Our target is the bacterial small ribosomal subunit protein bS6, with this sequence: MVQVRIWYLIIMQNYELMLLLNPNTMDEVDQFLDDLKKIIQENKGDLVDTKLLGKRQLAYPINNMNYANYVHLDVKIEPETLPILEEKFRYDQNVFRHLTVKLGV

We start from this 79-residue minibinder: MSEEEIDKRAENVAESFVEQLKEEGLISDEKKAKKYFKLLKKKLKKVLKKEPDGKEERFAAAFKLLSGMLKELQKFLNQ

Predicted complex (target, then binder):
């Protein structure tokens, strides 16, 4: 029945994530991204694309820093995976800010 | 980007940001949340129209705007 295939397509959602990382941790960025990819894959998702946008000036200082490394991620995950990722971001001192956006239809 | 795509993009980013603030307990008044959403969407549309680069650069510019508005959010919440 076609409806079973529709249910599988609805399970996975596309999100964009923007992360502002501590600008002084370039070597740690690769490990951080590897850890994210592992979590996403363990939850049957896909880290579709990663773009390192580089160090950029902040509108206001965060942790006494005027710059952050901007990282953009495209992920395809079940919605329940998102709280897991956001909790990782919240507890990581190198993650200054994050924003997750659901991609519209 | 078409005008329709810019409008939808600004809406999605503003909605996601306000939802995140509500989940963090920074906004609990729904009327204030709707007012803030409308303000954010308006400002985000201006930013998205000016950025000629791809979606990642537009999102970075949008997020820089939102991050800068956090001080204004604290003032908003103290009223």
């Amino acid at each position: 029945m076609v409806q079973v295939r529709i249910w599988y397509l609805i399970i996975m959602q596309n999100y964009e994530l923007m992360l502002l990382l501590n600008p002084n941790t370039m070597d740690e960025v690769d490990q951080f991204l590897d850890d994210l990819k592992k979590i996403i894959q363990e939850n049957k998702g896909d880290l579709v694309d990663t773009k390192l946008l580089g160090k950029r000036q902040l509108a206001y200082p965060i942790n006494n820093m005027n710059y952050a490394n901007y990282v953009h991620l495209d992920v395809k995950i079940e919605p329940e995976t998102l709280p897991i990722l956001e909790e990782k971001f919240r507890y990581d001192q190198n993650v200054f800010r994050h924003l997750t956006v659901k991609l519209g239809v | 980007m078409s005008e329709e795509e810019i409008d939808k993009r600004a809406e999605n980013v503003a909605e996601s940001f306000v939802e995140q603030l509500k989940e963090e307990g920074l906004i609990s008044d729904e009327k204030k949340a709707k007012k803030y959403f409308k303000l954010l969407k308006k400002k985000l549309k201006k930013v998205l129209k000016k950025e000629p680069d791809g979606k990642e650069e537009r999102f970075a510019a949008a997020f820089k705007l939102l991050s800068g508005m956090l001080k204004e959010l604290q003032k908003f919440l103290n009223q």

All the structures and effects that follow are a model's predictions, plausible but untested by experiment.

Our first step combines E24D in the binder's first helix with F59Y and A60L in its third, and it is likely a setback. Beforehand, E24 has no lasting contact, F59 nestles among target residues including M18, H72, L99 and V101, and A60 rests on the target's Y70. Afterwards, the binder cannot be placed reliably. Larger side chains may crowd the interface, but we cannot single out one mutation. The starting design remains the parent sequence, our best so far.

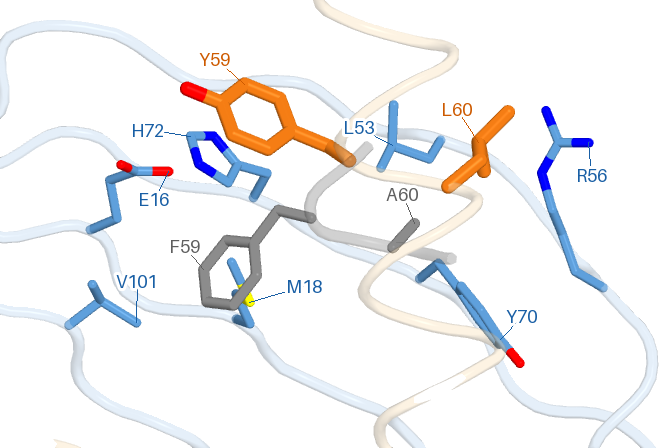
F59Y and A60L, with old side chains in gray, new ones in orange, and target residues including M18, Y70 and H72 in blue. In every panel, a dashed line is a polar contact in that particular model; the text follows the consensus of the predictions, so the two can differ.

When E23R is introduced into the parent sequence, predicted binding improves. The glutamate on helix 1 sits near the target's E86, putting negative charge beside negative charge. Arginine turns that repulsion into a salt bridge, which probably explains the gain. Nearby, the binder's N12 and Q20 pick up hydrogen bonds to the target's K102 backbone and H98, respectively. We carry E23R forward.

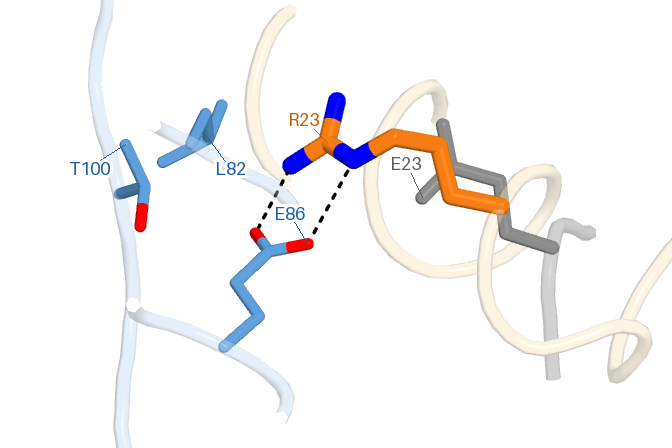
E23R, with target residues L82, E86 and T100.

Relative to the parent sequence, F59L is predicted to make a far better binder. At this helix 3 position, leucine keeps the target's E16, M18, L99 and V101 within reach while giving up L17 and H72, and the binder's L66 now settles against the target's L99. Perhaps the smaller hydrophobic side chain lets the helix seat more comfortably than the aromatic ring does. We keep F59L.

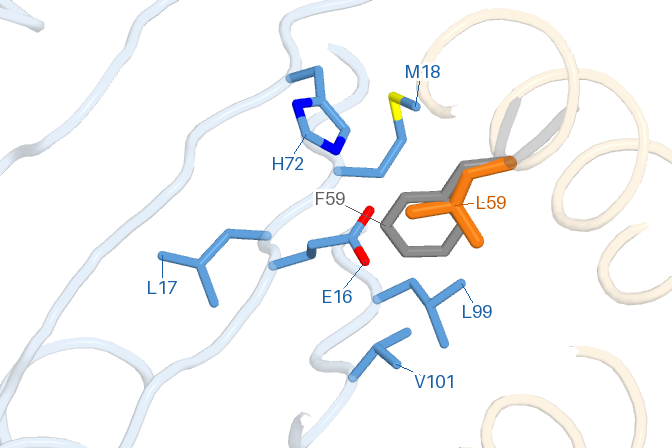
F59L among target residues E16, M18, H72, L99 and V101.

With Q20L, modelled binding drops sharply. From helix 1, glutamine hydrogen-bonds to the target's backbone at H98 and T100, and to the H98 side chain. Leucine cannot make these bonds and only grazes H98 and L99. The binder's N12 and S16 also lose their bonds to the target's K102 backbone. This target strand seems to need a polar partner, so Q20 stays.

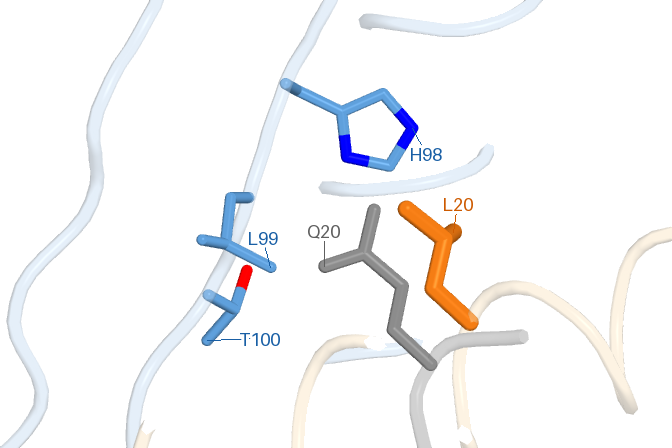
Q20L beside the target's H98, L99 and T100.

The variant carrying E57D, K64I and G68I is expected to bind far worse. On helix 3, E57 forms a salt bridge with the target's R56, K64 leans on its A59, and G68 skims its A59 and Y60. None of the replacements holds a steady contact. Aspartate may be too short, and branched isoleucines may fit poorly, but we cannot separate these effects. We discard all three.

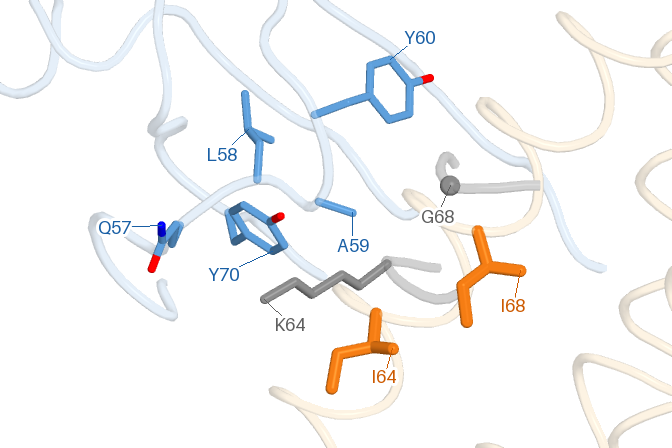
K64I and G68I near the target's Q57, L58, A59 and Y60.

Predicted affinity after L59I is reduced. Isoleucine leaves leucine's target partners, E16, M18, L99 and V101, for L53 and H72, and the binder's K55 and E56 lose their salt bridges. The two side chains are the same size, so shape is the likely cause: isoleucine branches closer to the backbone. We stay with leucine.

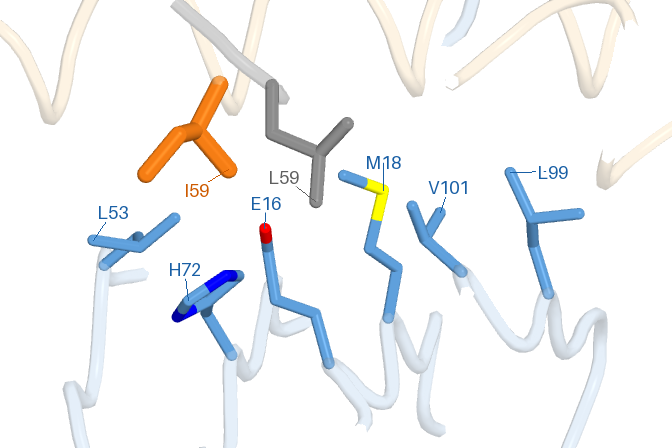
L59I, with the target's M18, L53, H72, L99 and V101.

A60V is likely a change for the worse. Valine preserves alanine's contact with the target's Y70 and adds R56, but its neighbor on helix 3, L59, loses touch with the target's V101. The extra bulk may nudge the helix out of place, costing more than the new contact earns. The parent sequence keeps A60.

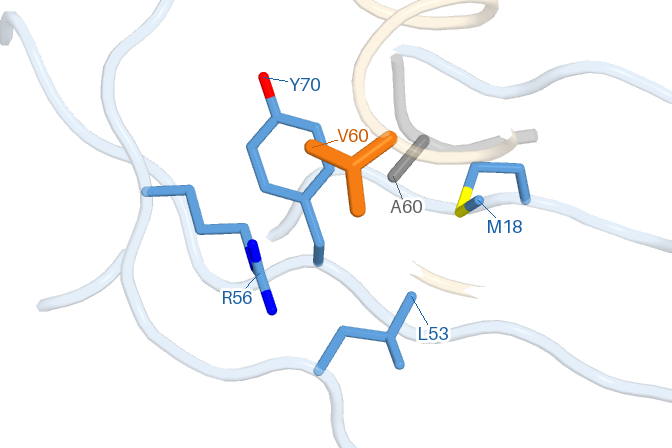
A60V among the target's M18, L53, R56 and Y70.

When we put E56A into the parent sequence, computed binding improves. This helix 3 glutamate has mixed company on the target: it forms a salt bridge with K51 but lies near the acidic D49 and D74. Alanine removes the repulsion and still fits against the target's L53 and H72. Meanwhile, the binder's E57 switches from the target's R56 to K51, plausibly making up for the lost bridge. We adopt E56A.

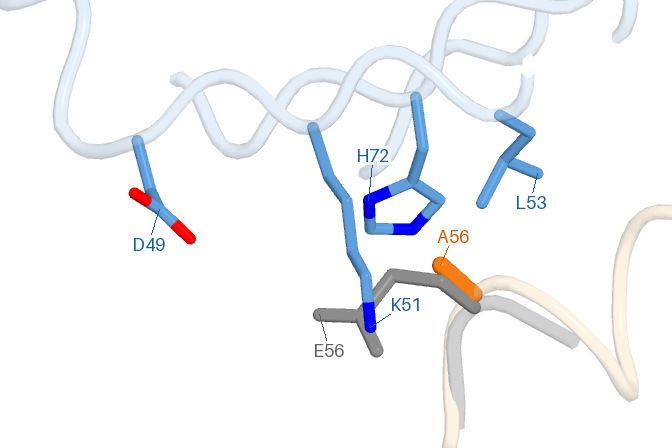
E56A, with target residues D49, K51, L53 and H72.

Compared with the parent sequence, M69A gives what is predicted to be an equivalent binder. Although this position lies on helix 3, neither methionine nor alanine makes lasting contact with the target, which is consistent with the flat result. We leave M69 in place.

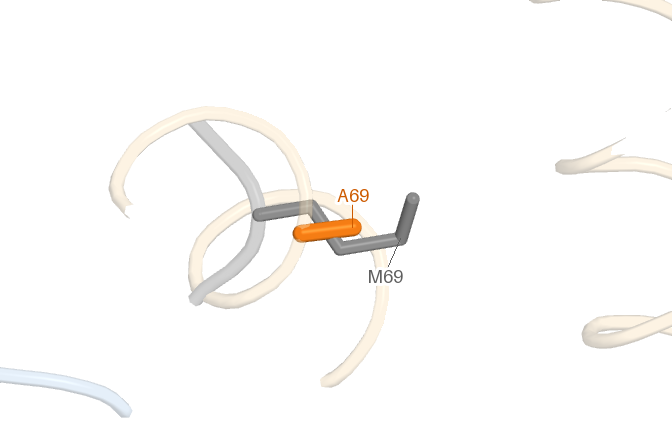
M69A, with no target residue close enough to be drawn.

Given G54S, predicted binding falls. The position is in the binder's loop just before helix 3, and neither residue engages the target, so direct contacts do not explain this. The binder's E57 does abandon the target's K51 and L53 and return to R56. Glycine may permit a loop shape that serine disfavors, and we retain it.

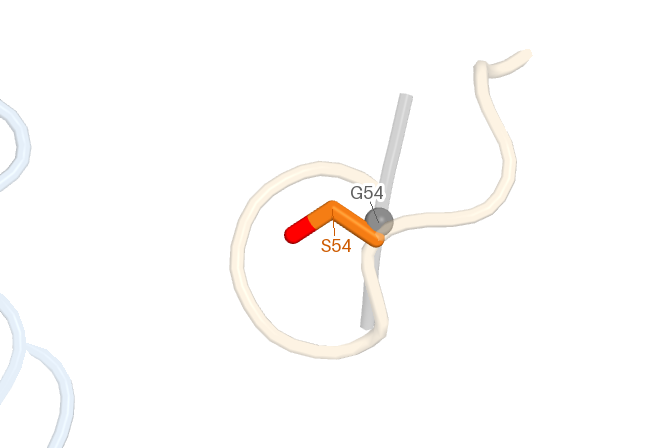
G54S, with no target residue near enough to show.

The variant combining N12L, S67Q and G68L is expected to bind better. On helix 1, L12 gives up asparagine's hydrogen bond to the target's K102 backbone and makes only light contact. On helix 3, Q67 brushes the target's A59 and Y60, as serine does, and also its L20, I62 and R97. L68 rests against the target's A59, which glycine hardly reaches. Better coverage of that loop may help, though no single mutation can take the credit. All three join the parent sequence.

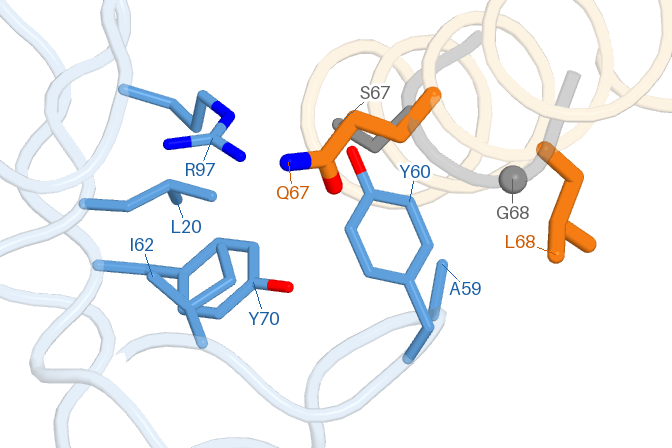
S67Q and G68L near the target's L20, A59, Y60, I62 and R97.

L68V is likely a wash. The shorter valine only skims the target's A59 and Y60, where leucine sits snugly against A59. That this costs so little suggests close packing here is not essential to the previous gain. We continue with L68.

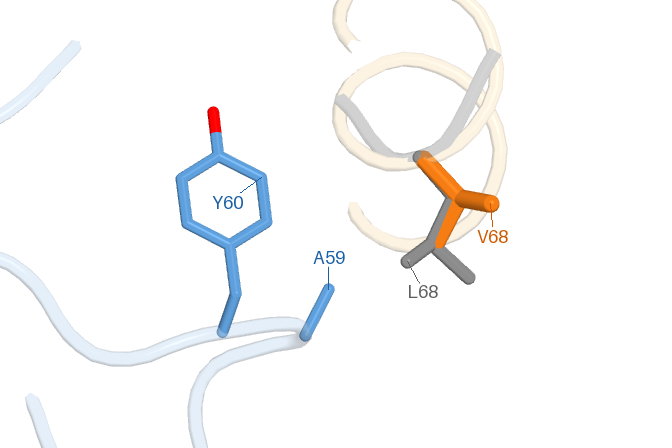
L68V beside the target's A59 and Y60.

When E57K enters the parent sequence, predicted binding is essentially unchanged. Glutamate pairs with the target's K51 and lies against L53, whereas lysine makes only glancing contact with L53 and R56. The binder's K55 gains a contact with the target's H72, which may compensate, or the salt bridge may simply be worth little. E57 remains.

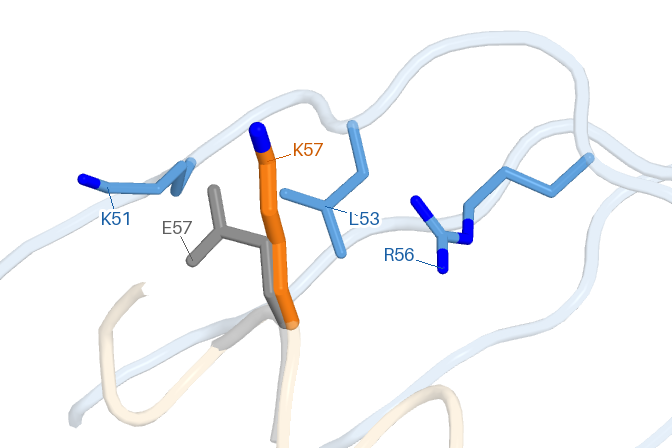
E57K, with the target's K51, L53 and R56.

Relative to the parent sequence, K64R makes an equally good binder in the model. Both lysine and arginine reach from helix 3 to lie against the target's A59. Each has a hydrocarbon stem with a positive tip, and either stem apparently suits that small nonpolar partner. We keep K64.

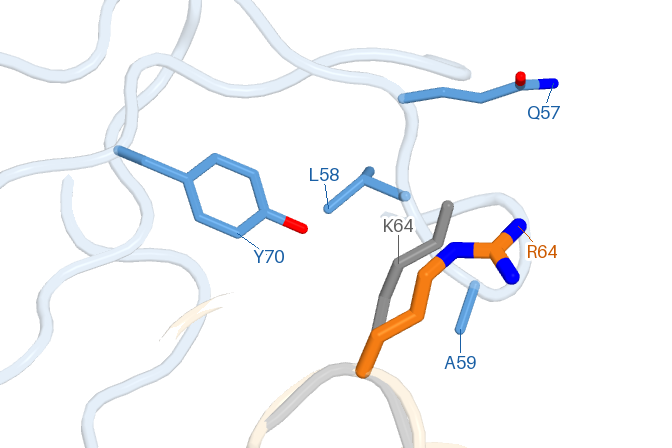
K64R near target residues Q57, L58, A59 and Y70.

With Q20R, computed binding stays level. Arginine retains the hydrogen bond to the target's H98 backbone and rests against that histidine, although glutamine's other hydrogen bonds go, as does the contact between the binder's F17 and the target's L99. Set beside the leucine result, this suggests that what matters is being able to bond to the strand's backbone. The parent sequence is unchanged.

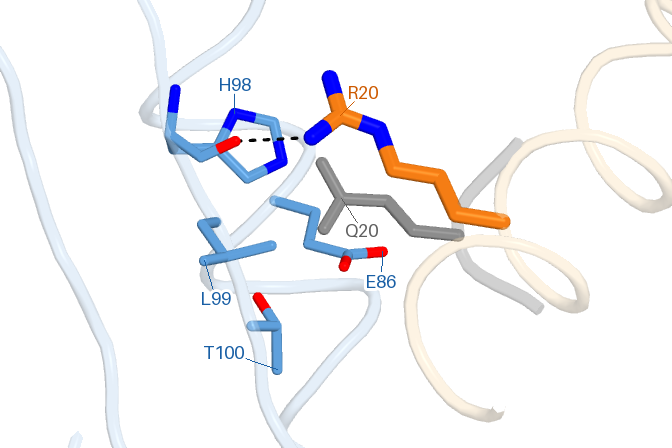
Q20R, with the target's E86, H98, L99 and T100.

The L59E variant is predicted to bind far worse. In the parent sequence, leucine is tucked among the target's E16, M18, H72, L99 and V101. Glutamate instead forms a salt bridge with the target's K51, the binder shifts, and its K55 loses the bridge to the target's D74. Burying a negative charge in a largely hydrophobic patch, beside another glutamate, is probably too costly. We keep leucine.

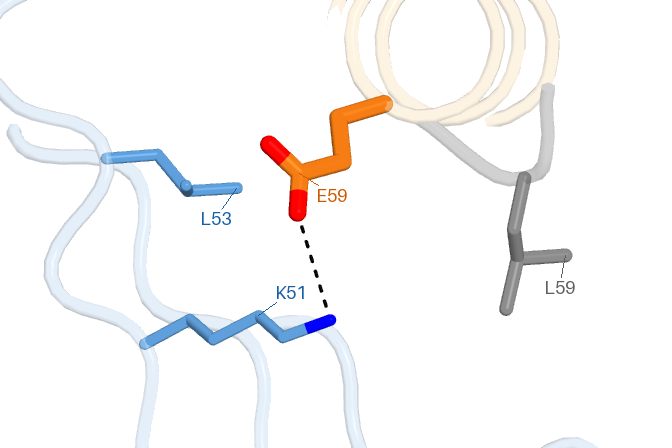
L59E, with the old binder laid onto the new pose and the target's K51 and L53 drawn.

That leaves our best design, which carries N12L, E23R, E56A, F59L, S67Q and G68L. Its interface is modelled with confidence, and it is predicted to bind far better than the starting design. Here is its sequence: MSEEEIDKRAELVAESFVEQLKREGLISDEKKAKKYFKLLKKKLKKVLKKEPDGKAERLAAAFKLLQLMLKELQKFLNQ

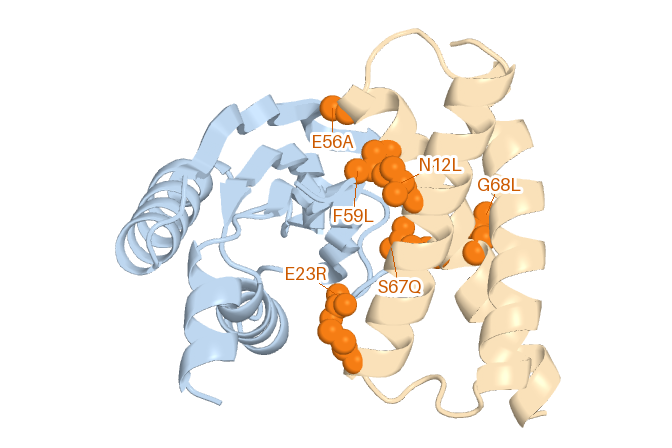
The final complex, with the target in pale blue, the binder in pale orange, and side chains that differ from the start as orange spheres.

So what does this target want? The predictions favor two helices laid against its strands. On binder helix 3, position 59 does best with leucine, facing the target's M18, L99 and V101, while F63 and L66 extend the hydrophobic contact. Small alanines suit positions 56 and 60, and glycine suits loop position 54. Farther along, the binder's K64, L68 and K71 cover the target's loop at A59 and Y60, with some freedom at 64 and 68.

On helix 1, V13, S16 and F17 lie against the target's V101 and L99. Position 20 favors a hydrogen-bonding side chain, glutamine or arginine, that reaches the target's H98 backbone, and position 23 favors a positive charge opposite the target's E86.

The predictions argue against acidic side chains near the target's E86, D49 and D74, a purely hydrophobic residue at binder position 20, and extra bulk at 60. At 59, they disfavor an aromatic ring, a branch close to the backbone and, especially, a negative charge.